# Refining a minibinder, mutation by mutation

Our target is a DUF3077 domain-containing protein.

Target sequence: MNNVTTGAVTFANYQLFRVNPGISSEHALNQASMLMACVNKLTLLGETEEDATLVWAAHFLGEMAKAIIDDVNLGGSCACADRQAV

Starting binder sequence: SAEERRRLQLESMRNVVGHLLSRAGAAGGRDERRPLAIAIEVYKTEMAKDMGMSAEEAVEVLEELRREALSPEERERYRDELRELVRRLRRALE

Predicted structure:
């Protein structure tokens, strides 16, 4: 049952990608930031090189960054412990 | 601690790279395999910089993660494309 992602992860859902539970929000946001840095480089190179493959690569990384951010927002507030209990 | 932070970073690399590799293997078509390979190499390169790894250390870590995440057939199928892509991206990114 927990193998099914939330609705927020479904767009980026590849059957195996899951934000690991128990990861601190600081670490998760650092990972999202790293993914977006890659997106920025790939979109710039994709435009400069006129290479759509680089834009596609950026798309896949951006999906993962968004899934991480959405998961942090769902569980990163002071209500995180209450949600885990529910 | 620095050791725990490094362990978490490596686990994150495994999770992201493993997911991208799994998606590339399940795509069936060739259109998604190349951009997924690019995504893996750029992410690996950026993570290696963040962790203070040399380029060669990052390649060794990626090879270990590929071995765990890919079937032998998938590894052979993508190997040449990934090598060529890494060469191009390293030149473009300086």
């Amino acid at each position: 049952m927990n193998n099914v992602t939330t609705g927020a992860v479904t767009f980026a859902n590849y059957q195996l990608f899951r934000v690991n539970p128990g990861i601190s929000s600081e670490h998760a946001l650092n990972q999202a930031s790293m993914l977006m840095a890659c997106v920025n480089k790939l979109t710039l190179l994709g435009e400069t090189e006129e290479d759509a493959t680089l834009v596609w690569a950026a798309h896949f990384l951006g999906e993962m960054a968004k899934a991480i951010i959405d998961d942090v927002n769902l569980g990163g507030s002071c209500a995180c412990a209450d949600r885990q209990a529910v | 601690s620095a050791e725990e932070r490094r362990r978490l970073q490596l686990e994150s690399m495994r999770n992201v790279v493993g997911h991208l590799l799994s998606r590339a293997g399940a795509a069936g078509g060739r259109d998604e395999r190349r951009p997924l390979a690019i995504a893996i190499e750029v992410y690996k390169t950026e993570m290696a910089k963040d962790m203070g790894m040399s380029a060669e250390e990052a390649v060794e870590v990626l090879e270990e993660l590929r071995r765990e995440a890919l079937s032998p057939e998938e590894r052979e199928r993508y190997r040449d494309e990934l090598r060529e892509l890494v060469r191009r991206l390293r030149r473009a990114l300086e």

Every structure here is predicted, and every verdict on binding is computed from those modelled interfaces rather than measured.

## 1. A39M

We begin on the binder's helix 2 with A39M. Ala39 rests against the target's Ala57 and Leu61. The predicted effect is strongly negative, and no reliable binding pose emerges. Methionine probably needs more room than this spot offers, so we keep the starting design.

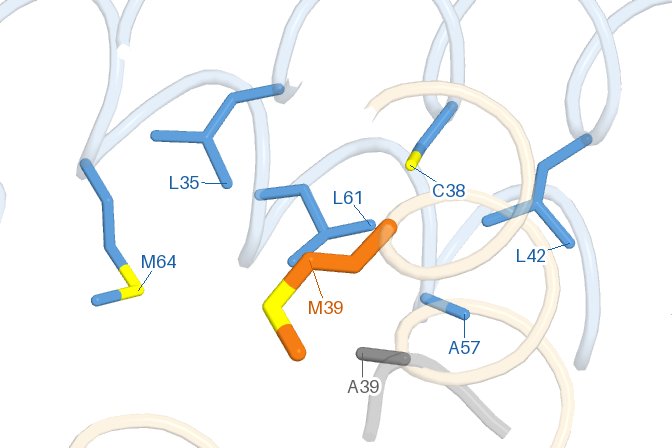
A39M is overlaid on the earlier pose near target Ala57 and Leu61, with the old side chain gray, the new one orange and target residues blue. Dashes in these pictures mark polar contacts in a single prediction; the text counts only contacts that most of the models share.

## 2. D50I

Further along helix 2, D50I replaces an aspartate lying against target Met34. Predicted binding is about the same. Isoleucine touches that same methionine, so extra hydrophobicity here seems to buy little, and Asp50 stays.

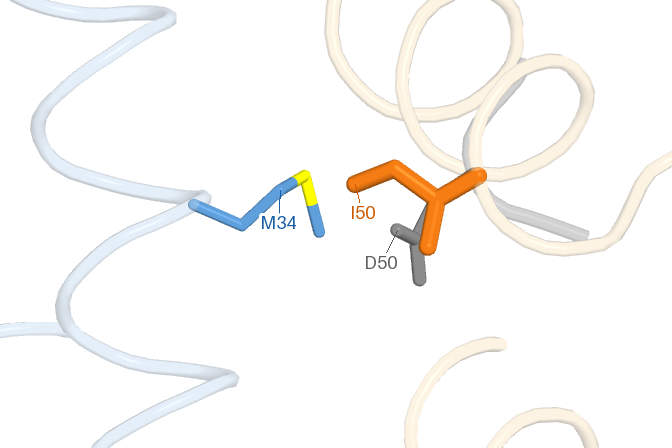
D50I is shown beside target Met34.

## 3. L8M and E46P

Now take L8M with E46P. Leu8, on helix 1, grazes target Ile23 and His27. Glu46, on helix 2, touches target Met34 and Cys38 and forms a salt bridge with Lys41. The pair is predicted to bind far worse, with no dependable pose. Proline disrupts helices, making it the likelier culprit, though the mutations aren't separated.

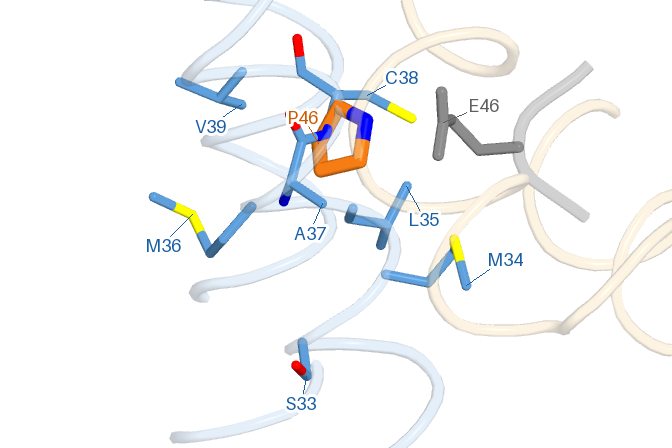
E46P is overlaid on the earlier pose near target Met34, Ala37 and Cys38.

## 4. E46M

What about E46M alone, removing the same glutamate and its bridge to target Lys41? The predicted effect is positive. Met46 settles against target Ala37 and Cys38, and binder Tyr43 also reaches Cys38, although binder Asn15 leaves target Phe17. A helix-friendly, nonpolar side chain apparently suits this patch better than a charge. This becomes the best design so far.

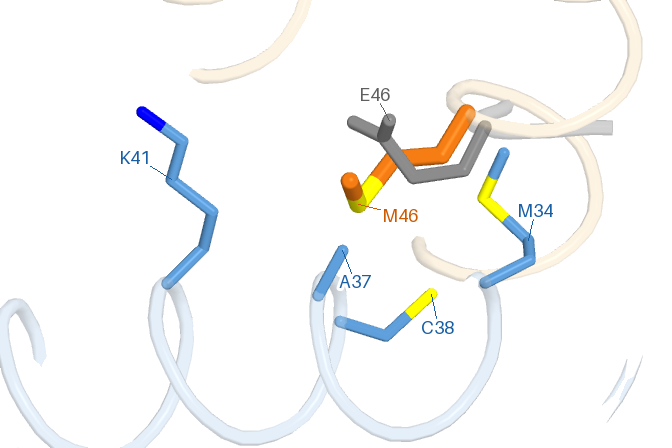
E46M appears with target Met34, Ala37, Cys38 and Lys41.

## 5. R88K

On helix 4, R88K changes an arginine that only brushes target Leu45 and Glu49. The predicted effect is neutral. Lys88 forms a salt bridge with Glu49, and binder Leu89 meets target Lys41, but water may compete for such charged groups and limit the gain. We keep arginine.

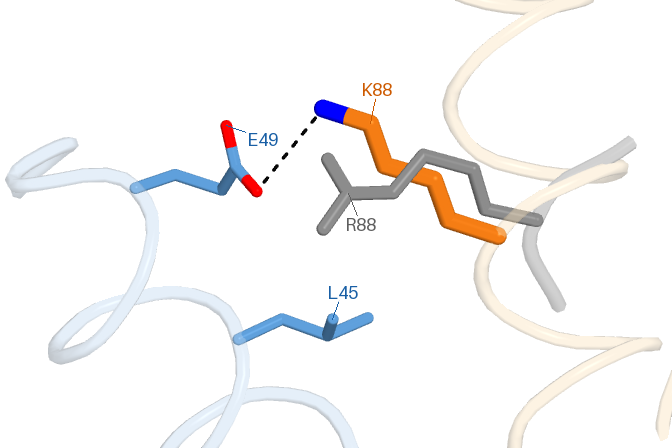
R88K sits near target Leu45 and Glu49.

## 6. L36R and R88P

This trial combines L36R, at a helix 2 leucine touching target Phe60, with R88P, at that lightly engaged arginine. The design is predicted to bind much worse and cannot be placed reliably. Either a charge against an aromatic patch or a proline within helix 4 could be responsible.

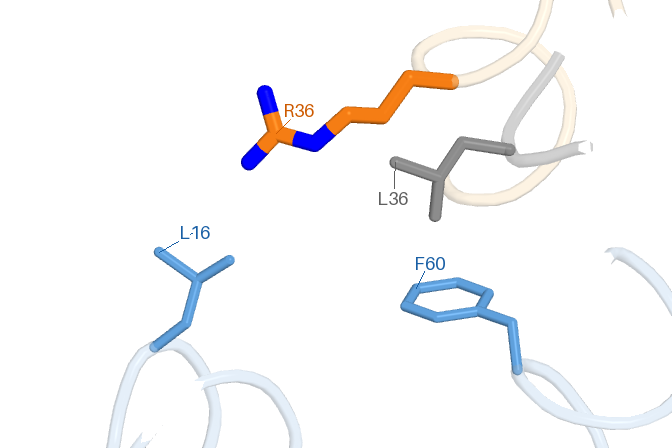
L36R is drawn with target Leu16 and Phe60.

## 7. R23Y and L93E

Next come R23Y and L93E. Arg23, on helix 1, lies against target Phe60 and pairs with Glu63, while Leu93, on helix 4, touches target Lys41. Together their predicted effect is negative. Tyr23 contacts target Ala12 and Phe60, Glu93 hardly reaches Lys41, and binder Asn15 loses its hydrogen bond to the backbone of target Arg18. Losing the salt bridge may matter, but we can't apportion the blame.

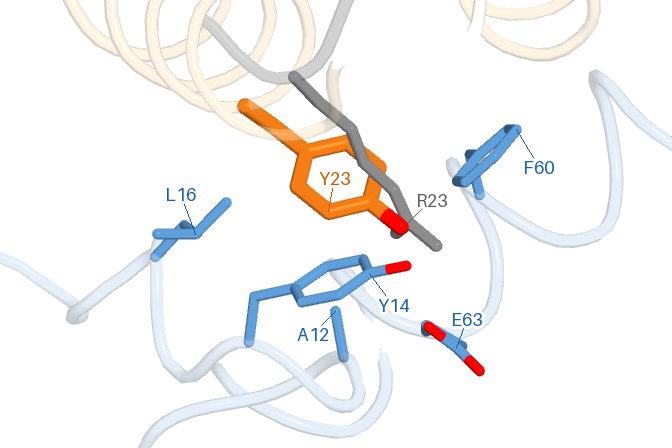
R23Y is shown among target Ala12, Phe60 and Glu63.

## 8. H19V

H19V alters a helix 1 histidine that touches target Leu16, Phe17 and Met64 and hydrogen-bonds to Phe17's backbone. Predicted binding hardly changes. Valine retains Leu16 and Met64, and binder Tyr43 gains target Met34, perhaps offsetting the backbone hydrogen bonds lost here and at binder Asn15. We don't adopt it.

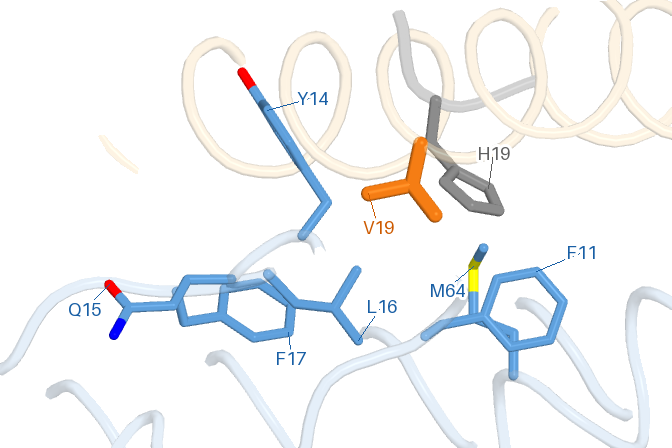
H19V appears beside target Leu16, Phe17 and Met64.

## 9. L93M

With L93M we revisit the leucine touching target Lys41. The design is predicted to bind about equally well. Methionine makes no consistent target contact, suggesting that this end of the binder contributes little. Leucine stays.

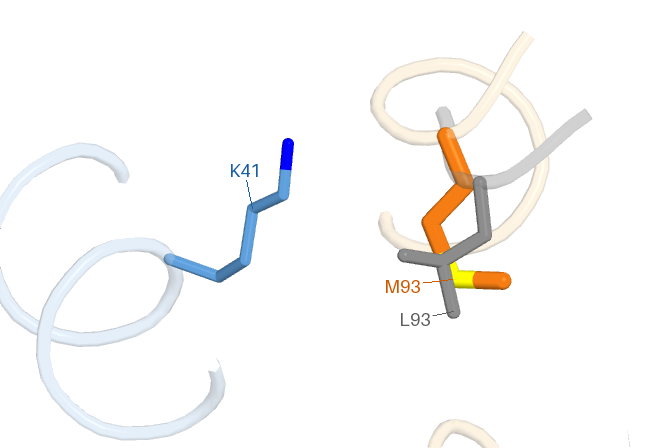
L93M is drawn with target Lys41.

## 10. P35A

Back on helix 2, P35A replaces a proline nestled against target Thr53, Trp56, Ala57 and Phe60. This design is predicted to bind better. Alanine keeps all but Thr53, while binder Tyr43 gains target Met34 and binder Asn15 loses its bond to target Arg18. Alanine plausibly favors a more regular helix while remaining small enough to fit. P35A joins E46M in the best design so far.

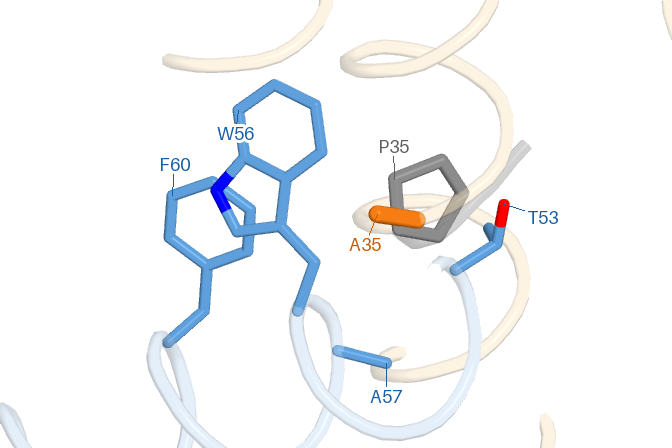
P35A faces target Thr53, Trp56, Ala57 and Phe60.

## 11. S12Y and Y43T

Consider S12Y with Y43T. Ser12, on helix 1, hydrogen-bonds to target His27 and touches Gln31. Tyr43, on helix 2, hydrogen-bonds to that glutamine and contacts target Met34, Leu35 and Cys38. We get a large negative predicted effect. Tyr12 reaches target Ile23, Ala28, Gln31 and Ile68, but Thr43 merely skims target Leu35 and Leu61, and other packing falls away. The added ring apparently cannot compensate for the lost packing and hydrogen bonds.

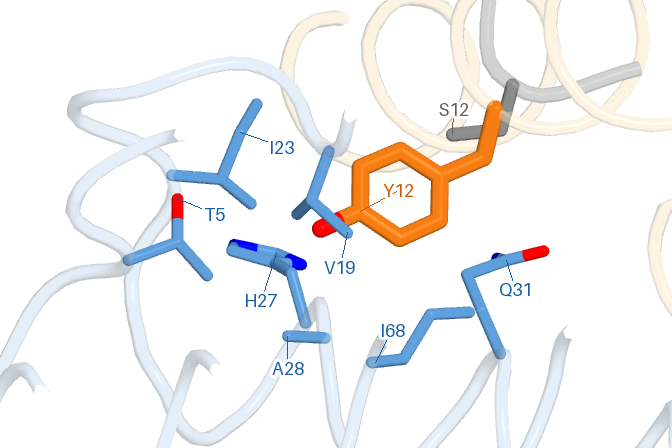
S12Y is shown with target Ile23, His27, Ala28, Gln31 and Ile68.

## 12. L8E and S54D

L8E changes a leucine now resting on target His27, and S54D changes a loop serine with no lasting target contact. The combination is predicted to bind worse. Glu8 still touches His27 and Asp54 remains unengaged. Binder Tyr43 loses target Met34 while binder Leu89 gains target Leu45, so the contacts offer no clear explanation.

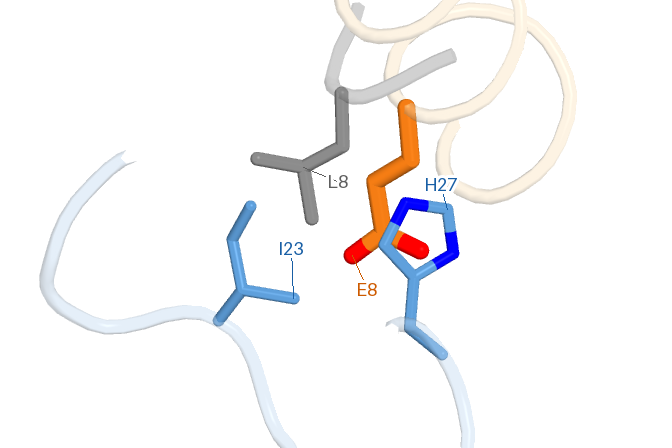
L8E lies near target Ile23 and His27.

## 13. L70F and S71E

L70F and S71E both fall in a binder loop, where neither original residue engages the target consistently. Here the predicted effect is negative. The new residues don't engage it either, and contacts elsewhere are both gained and lost. An indirect shift of the helices is possible, but the cause is unclear.

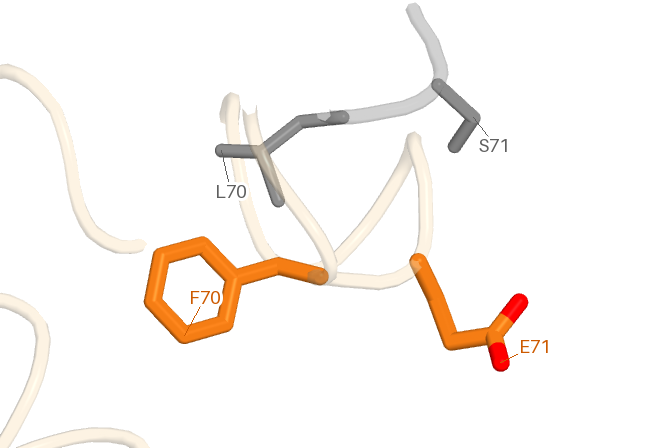
L70F and S71E are shown with the old binder overlaid on the new pose and no target residue close enough to draw.

## 14. N15I and M47N

Now pair N15I with M47N. Asn15, on helix 1, currently touches target Tyr14, and Met47, on helix 2, meets target Gln31 and Met34. Binding is predicted to be far worse, with no trustworthy pose. Isoleucine removes a hydrogen-bonding side chain, and asparagine brings polarity beside Met34; either might hurt.

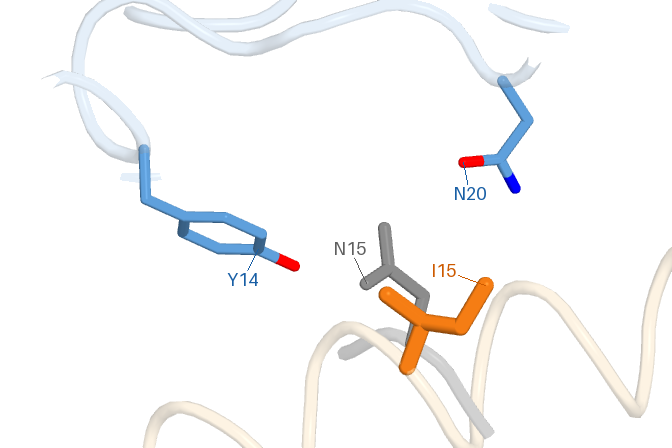
N15I is overlaid on the earlier pose near target Tyr14 and Asn20.

## 15. Y43L

Y43L changes only the tyrosine that hydrogen-bonds to target Gln31 and covers Met34, Leu35 and Cys38. The predicted effect is sharply negative, and the binder finds no convincing placement. Hydrophobicity alone seems insufficient: leucine, like threonine earlier, lacks the ring's reach and flat surface.

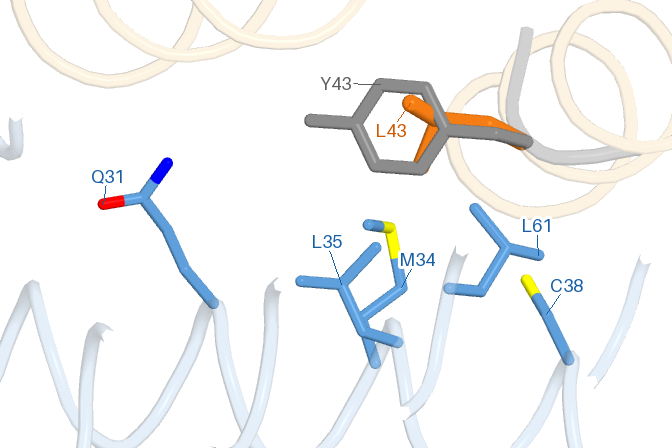
Y43L appears among target Gln31, Met34, Leu35 and Cys38.

## 16. H19N and A24F

H19N and A24F both sit on helix 1. His19 now touches only target Met64, and Ala24 has no stable target partner. The pair is predicted to bind better. Asn19 hydrogen-bonds to the backbone of target Gln15 and contacts Phe17 and Met64. Phe24 stays unengaged, and binder Tyr43 loses target Met34. The new bond is a plausible reason, but Phe24 could help indirectly. Both enter the best design so far.

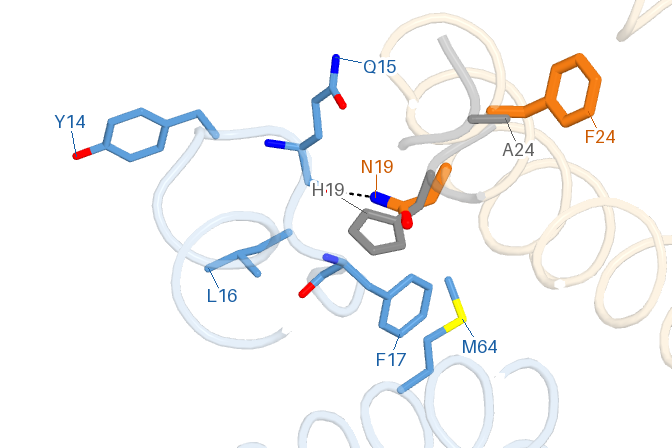
H19N and A24F are drawn with target Gln15, Phe17 and Met64.

## 17. M47A

M47A shortens a methionine that by now only grazes target Met34. The predicted effect is essentially nil. Alanine grazes it too, so a long side chain seems unnecessary. We retain Met47.

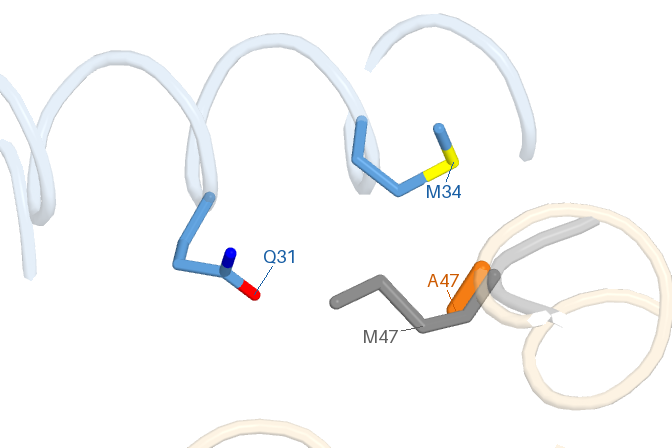
M47A sits beside target Gln31 and Met34.

## 18. M47E

M47E puts glutamate at that same light contact with target Met34. This design is predicted to bind far worse, and its pose is uncertain. Since alanine is tolerated, the likely problem is the cost of stripping water from a charged group. Polar asparagine may have paid a similar cost earlier.

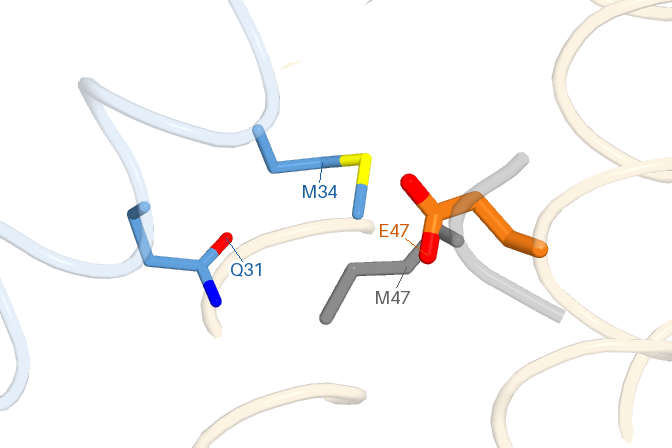
M47E is overlaid on the earlier pose near target Gln31 and Met34.

## 19. L20I and A35K

L20I changes a helix 1 leucine touching target Met64, and A35K changes the alanine against target Trp56 and Phe60. Their predicted effect is strongly negative, leaving no credible pose. Lysine probably crowds a site that accepts compact proline and alanine, though isoleucine's branching could also contribute.

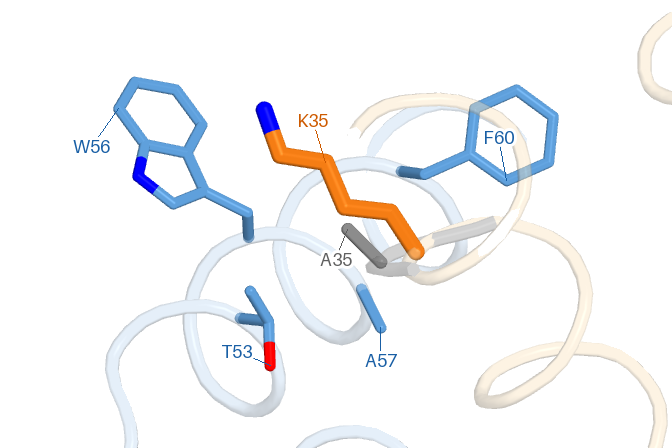
A35K is shown with target Thr53, Trp56, Ala57 and Phe60.

## What this target wants

The overall best design carries E46M, P35A, H19N and A24F. It is predicted to bind far better than the start, with a confidently modelled interface.

Final binder sequence: SAEERRRLQLESMRNVVGNLLSRFGAAGGRDERRALAIAIEVYKTMMAKDMGMSAEEAVEVLEELRREALSPEERERYRDELRELVRRLRRALE

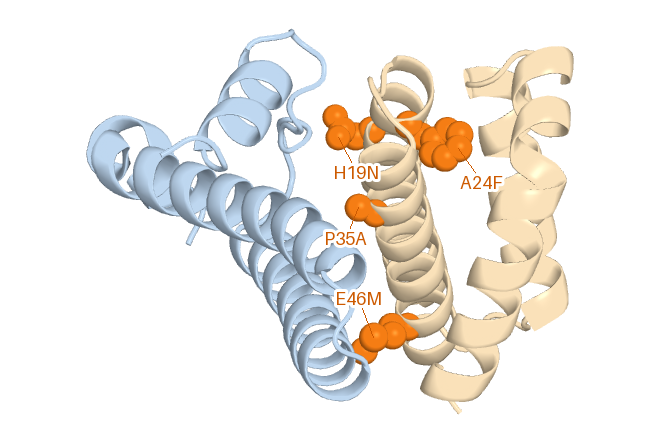
The final complex shows the target in pale blue, the binder in pale orange and the changed side chains as orange spheres.

The predictions favor a largely nonpolar face on binder helix 2. Keep small residues at 35 and 39, facing target Trp56, Phe60, Ala57 and Leu61, with binder Leu36, Ile38 and Val42 packing alongside. Keep tyrosine at 43 against target Leu35 and Cys38, and methionine at 46 against target Ala37 and Cys38.

On helix 1, the favored design mixes packing with polar contacts. Binder Val16 and Leu20 cover target Met64, Ser12 hydrogen-bonds to target His27, and Arg23 pairs with target Glu63. Asparagines at 15 and 19 bond to the backbone of a target loop, although Asn19's benefit is seen only together with Phe24.

Isoleucine at binder position 50 and conservative swaps at 88 and 93 make little predicted difference. The predictions argue against bulk at 39, losing the ring at 43 and negative charge at 47. Less certainly, because these mutations come in pairs, they also disfavor new prolines within helices and long, charged side chains at 35 or 36.